# Varying an antibody Fv against S-adenosylmethionine decarboxylase proenzyme

A phenylalanine on a helix marks the binding site on our target, S-adenosylmethionine decarboxylase proenzyme from Comamonadaceae. The binder is an antibody Fv. Every structure here is a prediction, and every effect on binding is computed from those structures rather than measured.

Target sequence: MRGLHLTADLYQCRCEGRWLTDAQQLGQFARQAAEAVGLVVEREMAHVDASGGAMAALLLAGSHVCLHTWPQERGVTVDVCLAHAQDDFSAKARGLMFALVQRFQPEWTEQRSLDRGDGE

Starting design: VH: QVQLVQSGAEVKKPGSSVKVSCKASGYTSNDAPISWVRQAPGQGLEYLGIIFPAFGTTNYNEKFKGRVTITADKSTSTAYMELSSLRSEDTAVYYCARDSENDRRPYGDMEVWGQGTMVTVSS VL: DVVMTQSPLSLPVTLGQPASISCRSSQSLRYSESVNNLYWFQQRPGQSPRRLIYEASNRDSGVPDRFSGSGSGTDFTLKISRVEAEDVGVYYCMQTIQLPITFGQGTKLEIK

Computed backbone of the complex, before any changes:
């Protein structure tokens, strides 16, 4: 088992407000971004939580992508976790994260990576 | 072996456009991100933008957004940077830089640089 | 934008003596537990920049071992243990934790 899990915490996003509140738009965008880097999306979920935050999730072969917005704070959390079952999973993860983060125009970000299943 | 070769120097009039090419050779892949950076005479380095050639996805420095367009042709392993509406302040050496082959690490690491292309904007 | 501040901006050094260049960022460059998105470049007179150090502390292939990088978070240092004549040039730090990618102002190293 090998994979790459990228996370990004986005702060003070300058995007239009609909990107922080419209879960269906968010899910459709995430799917389009994943398909643009050559991933096949098996399932797409979109949900607006009780506080008005938009959530989107994609399930892919052994892999997943999640976005969660925090409209009152203009914040977004992004998870891209791709497994080795995906061809070029590291390059695709980087490209996908790049596309997702740019959508929100964050003033400031904190990004992290975790190698999955790799003993270092 | 591995190298980035840029197009030659250009002299341009204000209001025109310039398109600089950056051809990668000696690599086994043409998918690594390519960044563009400029340096005005006697000045520091300034980021213009980046492209992921595998996907065509780009980011531009907002200072230049609207005037800069970055593209890539994977079949020729060549990236292009076009700067429009040129001003005298755009006189600079323009560099391309390619990321390392290690795609498990952060992008934009600019491992290898082209030789630079001098663009002079004068009336 | 992440502001990258180098000091000193001008660094005259006697041949064979050590040199140290500081780079400070306006926010953390930590990407992972072991990785900081901080890079050091050397630009010799009339040449393109050349990457010396990647991810704060790793020397690129072909870079002499007299060059070393250290630091984490917001404070980083490039050291040259014994300056040689070929080290003359301008040194830049760069961050890639956040777009746009930004560089320090540069440090001009000269032999006095």
């Amino acid at each position: 088992m090998r994979g790459l899990h990228l996370t990004a915490d986005l702060y003070q996003c300058r995007c239009e407000g609909r990107w922080l509140t419209d879960a269906q738009q968010l899910g459709q965008f995430a799917r389009q971004a994943a398909e643009a880097v050559g991933l096949v999306v098996e399932r797409e979920m979109a949900h607006v939580d009780a506080s008005g935050g938009a959530m989107a999730a994609l399930l892919l072969a052994g892999s997943h992508v999640c976005l969660h917005t925090w409209p009152q704070e203009r914040g977004v959390t992004v998870d891209v976790c791709l497994a080795h079952a995906q061809d070029d999973f590291s390059a695709k993860a980087r490209g996908l994260m790049f596309a997702l983060v740019q959508r929100f125009q964050p003033e400031w970000t904190e990004q992290r990576s975790l190698d999955r299943g790799d003993g270092e | 072996q591995v190298q980035l070769v840029q197009s030659g120097a250009e002299v341009k009039k204000p209001g025109s456009s310039v398109k600089v090419s950056c051809k990668a050779s000696g690599y086994t892949s043409n998918d690594a991100p390519i960044s563009w950076v400029r340096q005005a005479p006697g000045q520091g380095l300034e980021y213009l933008g980046i492209i992921f050639p595998a996907f065509g996805t780009t980011n531009y420095n907002e200072k230049f957004k609207g005037r800069v367009t970055i593209t890539a042709d994977k079949s020729t392993s060549t990236a292009y940077m076009e700067l429009s509406s040129l001003r005298s302040e755009d006189t600079a050496v323009y560099y391309c830089a390619r990321d390392s082959e290690n795609d498990r690490r952060p992008y934009g690491d600019m491992e290898v640089w082209g030789q630079g292309t001098m663009v002079t904007v004068s009336s | 934008d992440v502001v990258m501040t180098q000091s000193p901006l001008s660094l005259p050094v006697t041949l064979g003596q050590p040199a140290s260049i500081s780079c400070r960022s306006s926010q953390s460059l930590r990407y992972s537990e072991s990785v900081n998105n901080l890079y050091w470049f050397q630009q010799r007179p009339g040449q393109s920049p050349r990457r010396l150090i990647y991810e704060a502390s790793n020397r690129d292939s072909g870079v002499p071992d007299r060059f070393s990088g250290s630091g984490s978070g917001t404070d980083f240092t490039l050291k040259i243990s014994r300056v040689e004549a070929e080290d003359v040039g301008v040194y830049y730090c760069m961050q890639t934790i956040q777009l746009p990618i930004t560089f320090g102002q540069g440090t001009k190293l000269e032999i006095k």

Numbering runs sequentially along each chain and follows no antibody scheme. In the starting model, heavy-chain loops surround that phenylalanine, target F98, and reach target R94 one helical turn away. The light chain lies along a target strand from W108 to S113. Each round mutates the incumbent, the best design so far, and is compared with it.

## Round 1: heavy-chain Y107S

We begin with heavy-chain Y107S, and predicted binding worsens. The tyrosine, in CDR-H3, rests against target F98, whereas the serine variant cannot be placed with confidence. Serine is probably too small to replace that aromatic contact, so tyrosine stays.

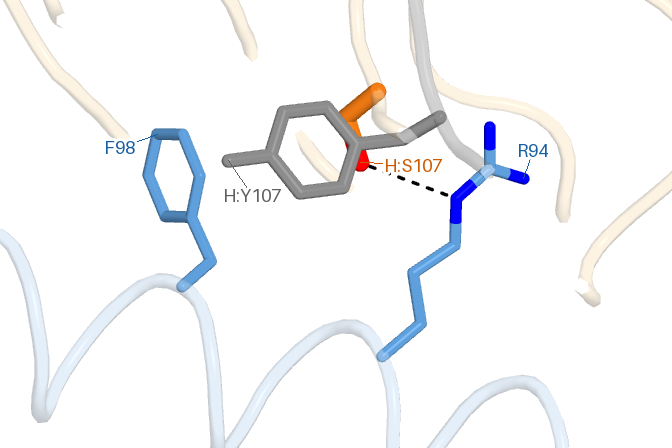
Heavy-chain Y107S beside target R94 and F98, with the old side chain gray, the new one orange and target residues blue. In every panel, a dashed line is a polar contact in that particular model; some don't hold up in repeat predictions, and the text doesn't count them.

## Round 2: light-chain Y31R

With light-chain Y31R, predicted affinity falls. This CDR-L1 tyrosine lies across target Q111, R112 and S113, and its backbone hydrogen-bonds to that of S113. Arginine yields no reliable pose and is dropped. A flexible cation may fit poorly beside target R112, where a flat, neutral ring sat.

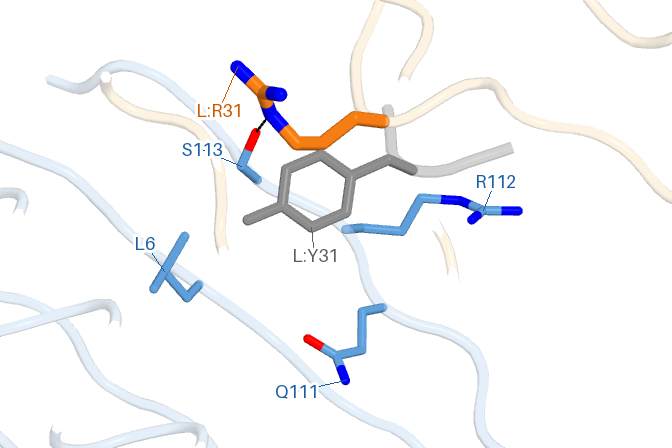
Light-chain Y31R with target L6, Q111, R112 and S113.

## Round 3: heavy-chain P33S

Next is heavy-chain P33S, and computed affinity declines. The CDR-H1 proline only grazes target R94, and the mutant's placement is uncertain, so contacts do not explain the loss. Proline, which may help shape the loop, is retained.

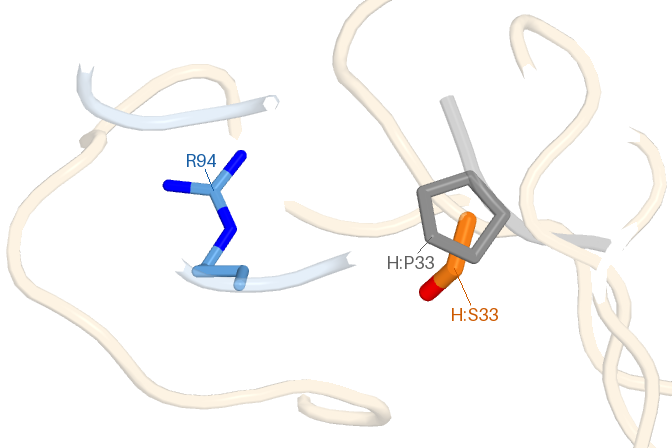
Heavy-chain P33S near target R94.

## Round 4: heavy-chain N59S

If heavy-chain N59S is made, the Fv is expected to bind worse. The CDR-H2 asparagine touches target F98 and hydrogen-bonds to target Q102. Serine gives no dependable model of the complex, perhaps because it is too short to reach them. The starting design remains the incumbent.

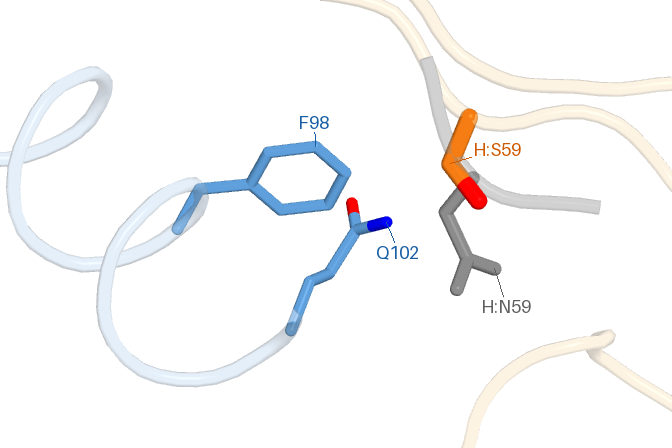
Heavy-chain N59S with target F98 and Q102.

## Round 5: heavy-chain D103S

In brief, the prediction for heavy-chain D103S is far better. The CDR-H3 aspartate sat against target S90 and A91, with hydrogen bonds to A91 and R94, while serine merely brushes S90 and R94.

The whole pose shifts. Heavy-chain F55 leaves target V37 and G95 for F29, A33 and A36, and heavy-chain T58 loses its backbone hydrogen bond to target Q102. Removing a carboxylate, which is costly to bury, may let the Fv settle more favorably. This variant becomes the incumbent.

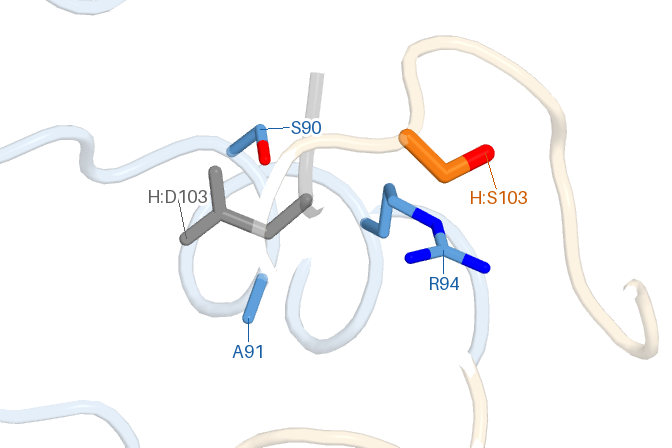
Heavy-chain D103S with target S90, A91 and R94.

## Round 6: heavy-chain N102S

In the presence of heavy-chain N102S, modelled binding appears diminished. The CDR-H3 asparagine skims target D88 and S90, and serine skims only S90. Heavy-chain D31 also approaches the like-charged target D88, but these small changes do not clearly explain the result. Asparagine stays.

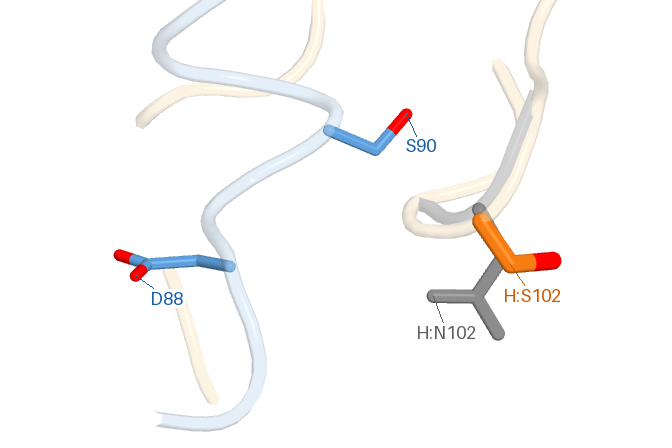
Heavy-chain N102S near target D88 and S90.

## Round 7: heavy-chain T57M + light-chain Q98F

For heavy-chain T57M + light-chain Q98F, the predicted consequence is much weaker binding. In CDR-H2, the threonine fits against target F98, A99 and Q102. In CDR-L3, the glutamine lies on target W108 and hydrogen-bonds to the backbone of target T109.

The double mutant finds no convincing pose and is discarded. Methionine may crowd the helix, and a phenylalanine side chain cannot make that hydrogen bond, but the two effects cannot be separated.

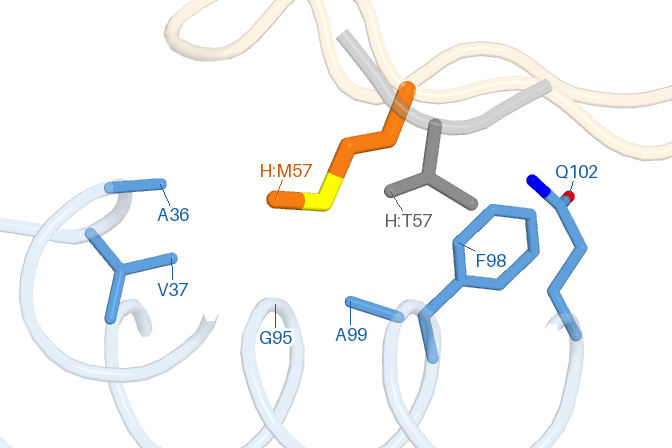
Heavy-chain T57M with target residues including F98, A99 and Q102.

## Round 8: heavy-chain F55L

With heavy-chain F55L, predicted affinity rises. The CDR-H2 phenylalanine contacted target F29, A33, A36 and A99. Leucine keeps the alanines and exchanges F29 for V37. Its smaller, branched side chain may fit this hydrophobic patch between helices better than a rigid ring does. The mutation joins heavy-chain D103S in the incumbent.

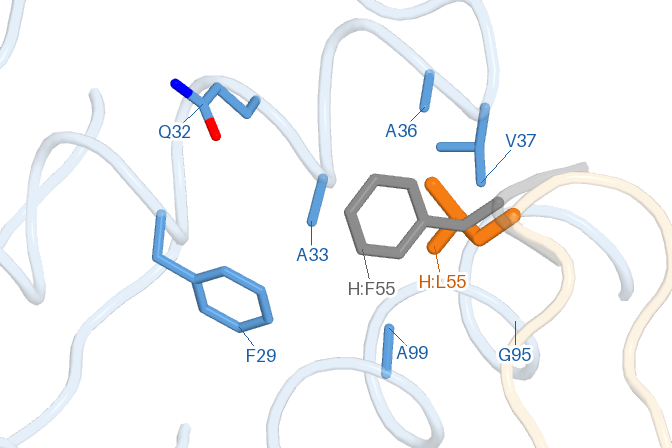
Heavy-chain F55L with target residues including F29, A33, A36, V37 and A99.

## Round 9: heavy-chain P33F + R105S

Next comes heavy-chain P33F + R105S, and computed affinity improves. Where proline hardly reached target R94, phenylalanine presses against target F98. In CDR-H3, position 105 gives up its backbone hydrogen bond to target R94 and keeps only a faint contact.

Elsewhere, heavy-chain E101 gains a backbone hydrogen bond to target R94, heavy-chain D31 forms a salt bridge with target K92, and heavy-chain L55 reaches target G95. Losses include the salt bridge from heavy-chain R104 to target D115. The added aromatic packing is a plausible cause, though neither mutation is tested alone. Both are carried forward.

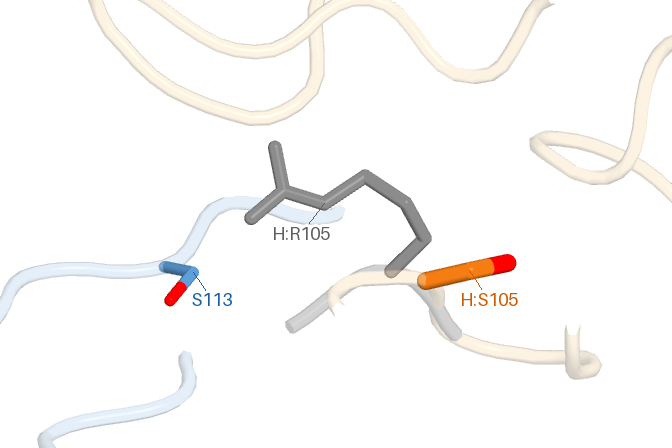
Heavy-chain R105S with target S113.

## Round 10: heavy-chain F52P

If heavy-chain F52P is made, the Fv is predicted to bind less well. The CDR-H2 phenylalanine covers target G95 and F98, but proline reaches only F98. Glycine leaves room for a ring to lie close to the helix, and although heavy-chain F33 picks up target R94 and G95, that apparently does not compensate. The incumbent stands.

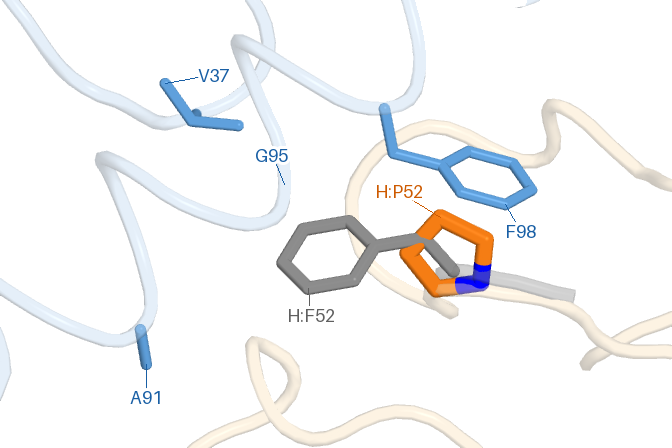
Heavy-chain F52P with target V37, A91, G95 and F98.

## Round 11: heavy-chain P106S + light-chain L99A

In a word, the forecast for heavy-chain P106S + light-chain L99A is worse. In CDR-H3, proline's contact with target Q111 gives way to a backbone hydrogen bond to target R94. In CDR-L3, leucine lightly touched target F98 and Q102, while alanine makes no consistent contact.

Heavy-chain D99 also loses its salt bridge to target R94, and heavy-chain Y107 its hydrogen bond to target Q111. Proline may brace the loop for those interactions, but either mutation could be responsible. Neither is kept.

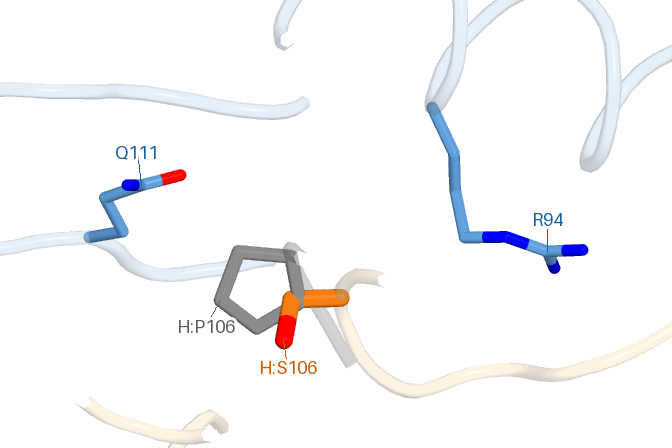
Heavy-chain P106S with target R94 and Q111.

## Round 12: heavy-chain S103K

In the presence of heavy-chain S103K, modelled binding appears essentially unaffected. In the incumbent, serine now rests against target R94 and makes a backbone hydrogen bond to it, whereas lysine scarcely meets it. That a long cation is tolerated suggests the earlier aspartate's drawback was its negative charge more than its size. Serine stays.

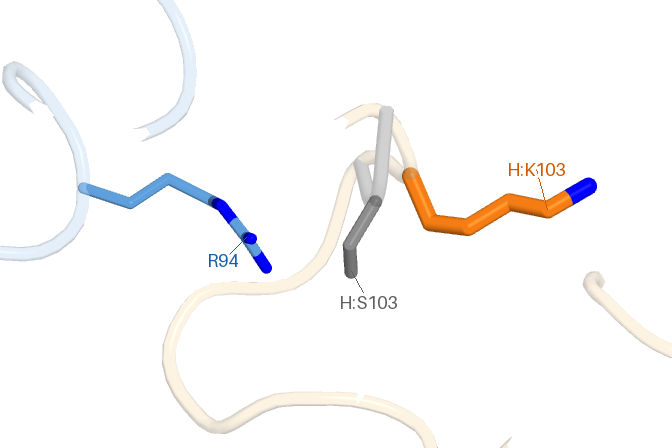
Heavy-chain S103K beside target R94.

## Round 13: heavy-chain S105Y

For heavy-chain S105Y, the computed consequence is weaker binding. Serine grazes target R94, and tyrosine adds only a glancing contact with target S113. Despite some gains elsewhere, heavy-chain F52 loses target F98, heavy-chain L55 loses target G95, and light-chain R30 loses its backbone hydrogen bond to target R112. The bulky ring seems to unsettle the wider interface, and it is not adopted.

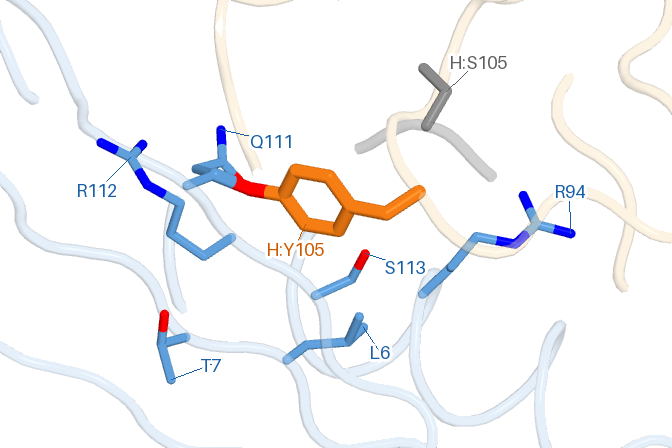
Heavy-chain S105Y with target residues including R94, Q111, R112 and S113.

## Round 14: heavy-chain A54Y + N59I

With heavy-chain A54Y + N59I, both in CDR-H2, predicted affinity drops. Alanine just brushed target A36, while tyrosine packs against target V37. Isoleucine touches target F98 and Q102 but lacks asparagine's hydrogen bond.

The salt bridge from heavy-chain D31 to target K92 disappears, and heavy-chain L55 and T57 lose target G95 and A99, respectively. Added bulk may displace the loop, though neither mutation can be singled out. The pair is set aside.

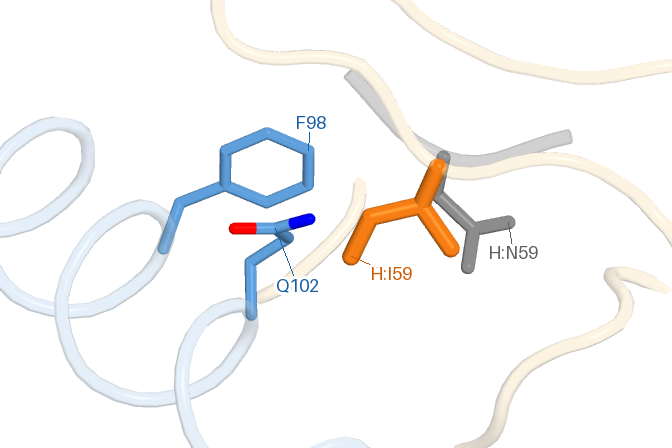
Heavy-chain N59I with target F98 and Q102.

## Round 15: heavy-chain N59Q

Next is heavy-chain N59Q, and computed affinity is about the same. Glutamine contacts target F98 and Q102 without asparagine's hydrogen bond, while heavy-chain S100 gains a backbone hydrogen bond to target R94. Taken with the serine result, this hints that reach matters more at position 59 than that particular bond. The incumbent keeps asparagine.

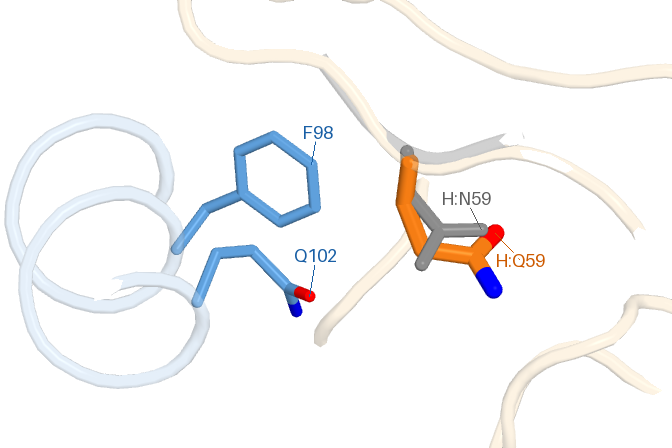
Heavy-chain N59Q with target F98 and Q102.

## The resulting design

The best design overall carries heavy-chain P33F + F55L + D103S + R105S with an unchanged light chain. Its interface is confidently modelled, and it is predicted to bind far better than the start.

Final design: VH: QVQLVQSGAEVKKPGSSVKVSCKASGYTSNDAFISWVRQAPGQGLEYLGIIFPALGTTNYNEKFKGRVTITADKSTSTAYMELSSLRSEDTAVYYCARDSENSRSPYGDMEVWGQGTMVTVSS VL: DVVMTQSPLSLPVTLGQPASISCRSSQSLRYSESVNNLYWFQQRPGQSPRRLIYEASNRDSGVPDRFSGSGSGTDFTLKISRVEAEDVGVYYCMQTIQLPITFGQGTKLEIK

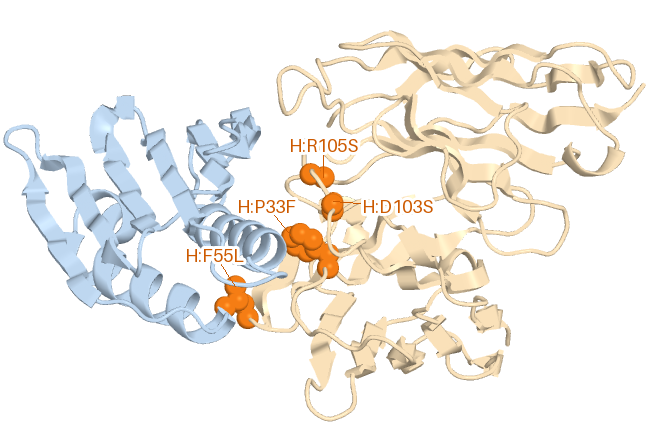
The whole final complex, with the target pale blue, the binder pale orange and side chains that differ from the start as orange spheres.

## What this target wants from a binder

The predictions favor a largely hydrophobic, aromatic enclosure for target F98, built from heavy-chain F33, I50, F52 and Y107. Heavy-chain T57 and an amide at position 59, asparagine or glutamine, extend it to target Q102. At heavy-chain 55, leucine is preferred to phenylalanine for the patch around target A33, A36 and V37.

Around target R94, the favored design uses a salt bridge from heavy-chain D99 and backbone hydrogen bonds from heavy-chain E101 and S103, although lysine also serves at 103. Along the target strand, it keeps light-chain Y31 and heavy-chain P106 for packing, and light-chain Q98 for hydrogen bonding.

The models argue against aspartate at heavy-chain 103, tyrosine at 105, and serine at 33, 59 or 102. They also disfavor the tested replacements of the rings at heavy-chain 52 and 107 and light-chain 31. The unfavorable double mutations are best avoided as pairs, since their individual effects remain unknown.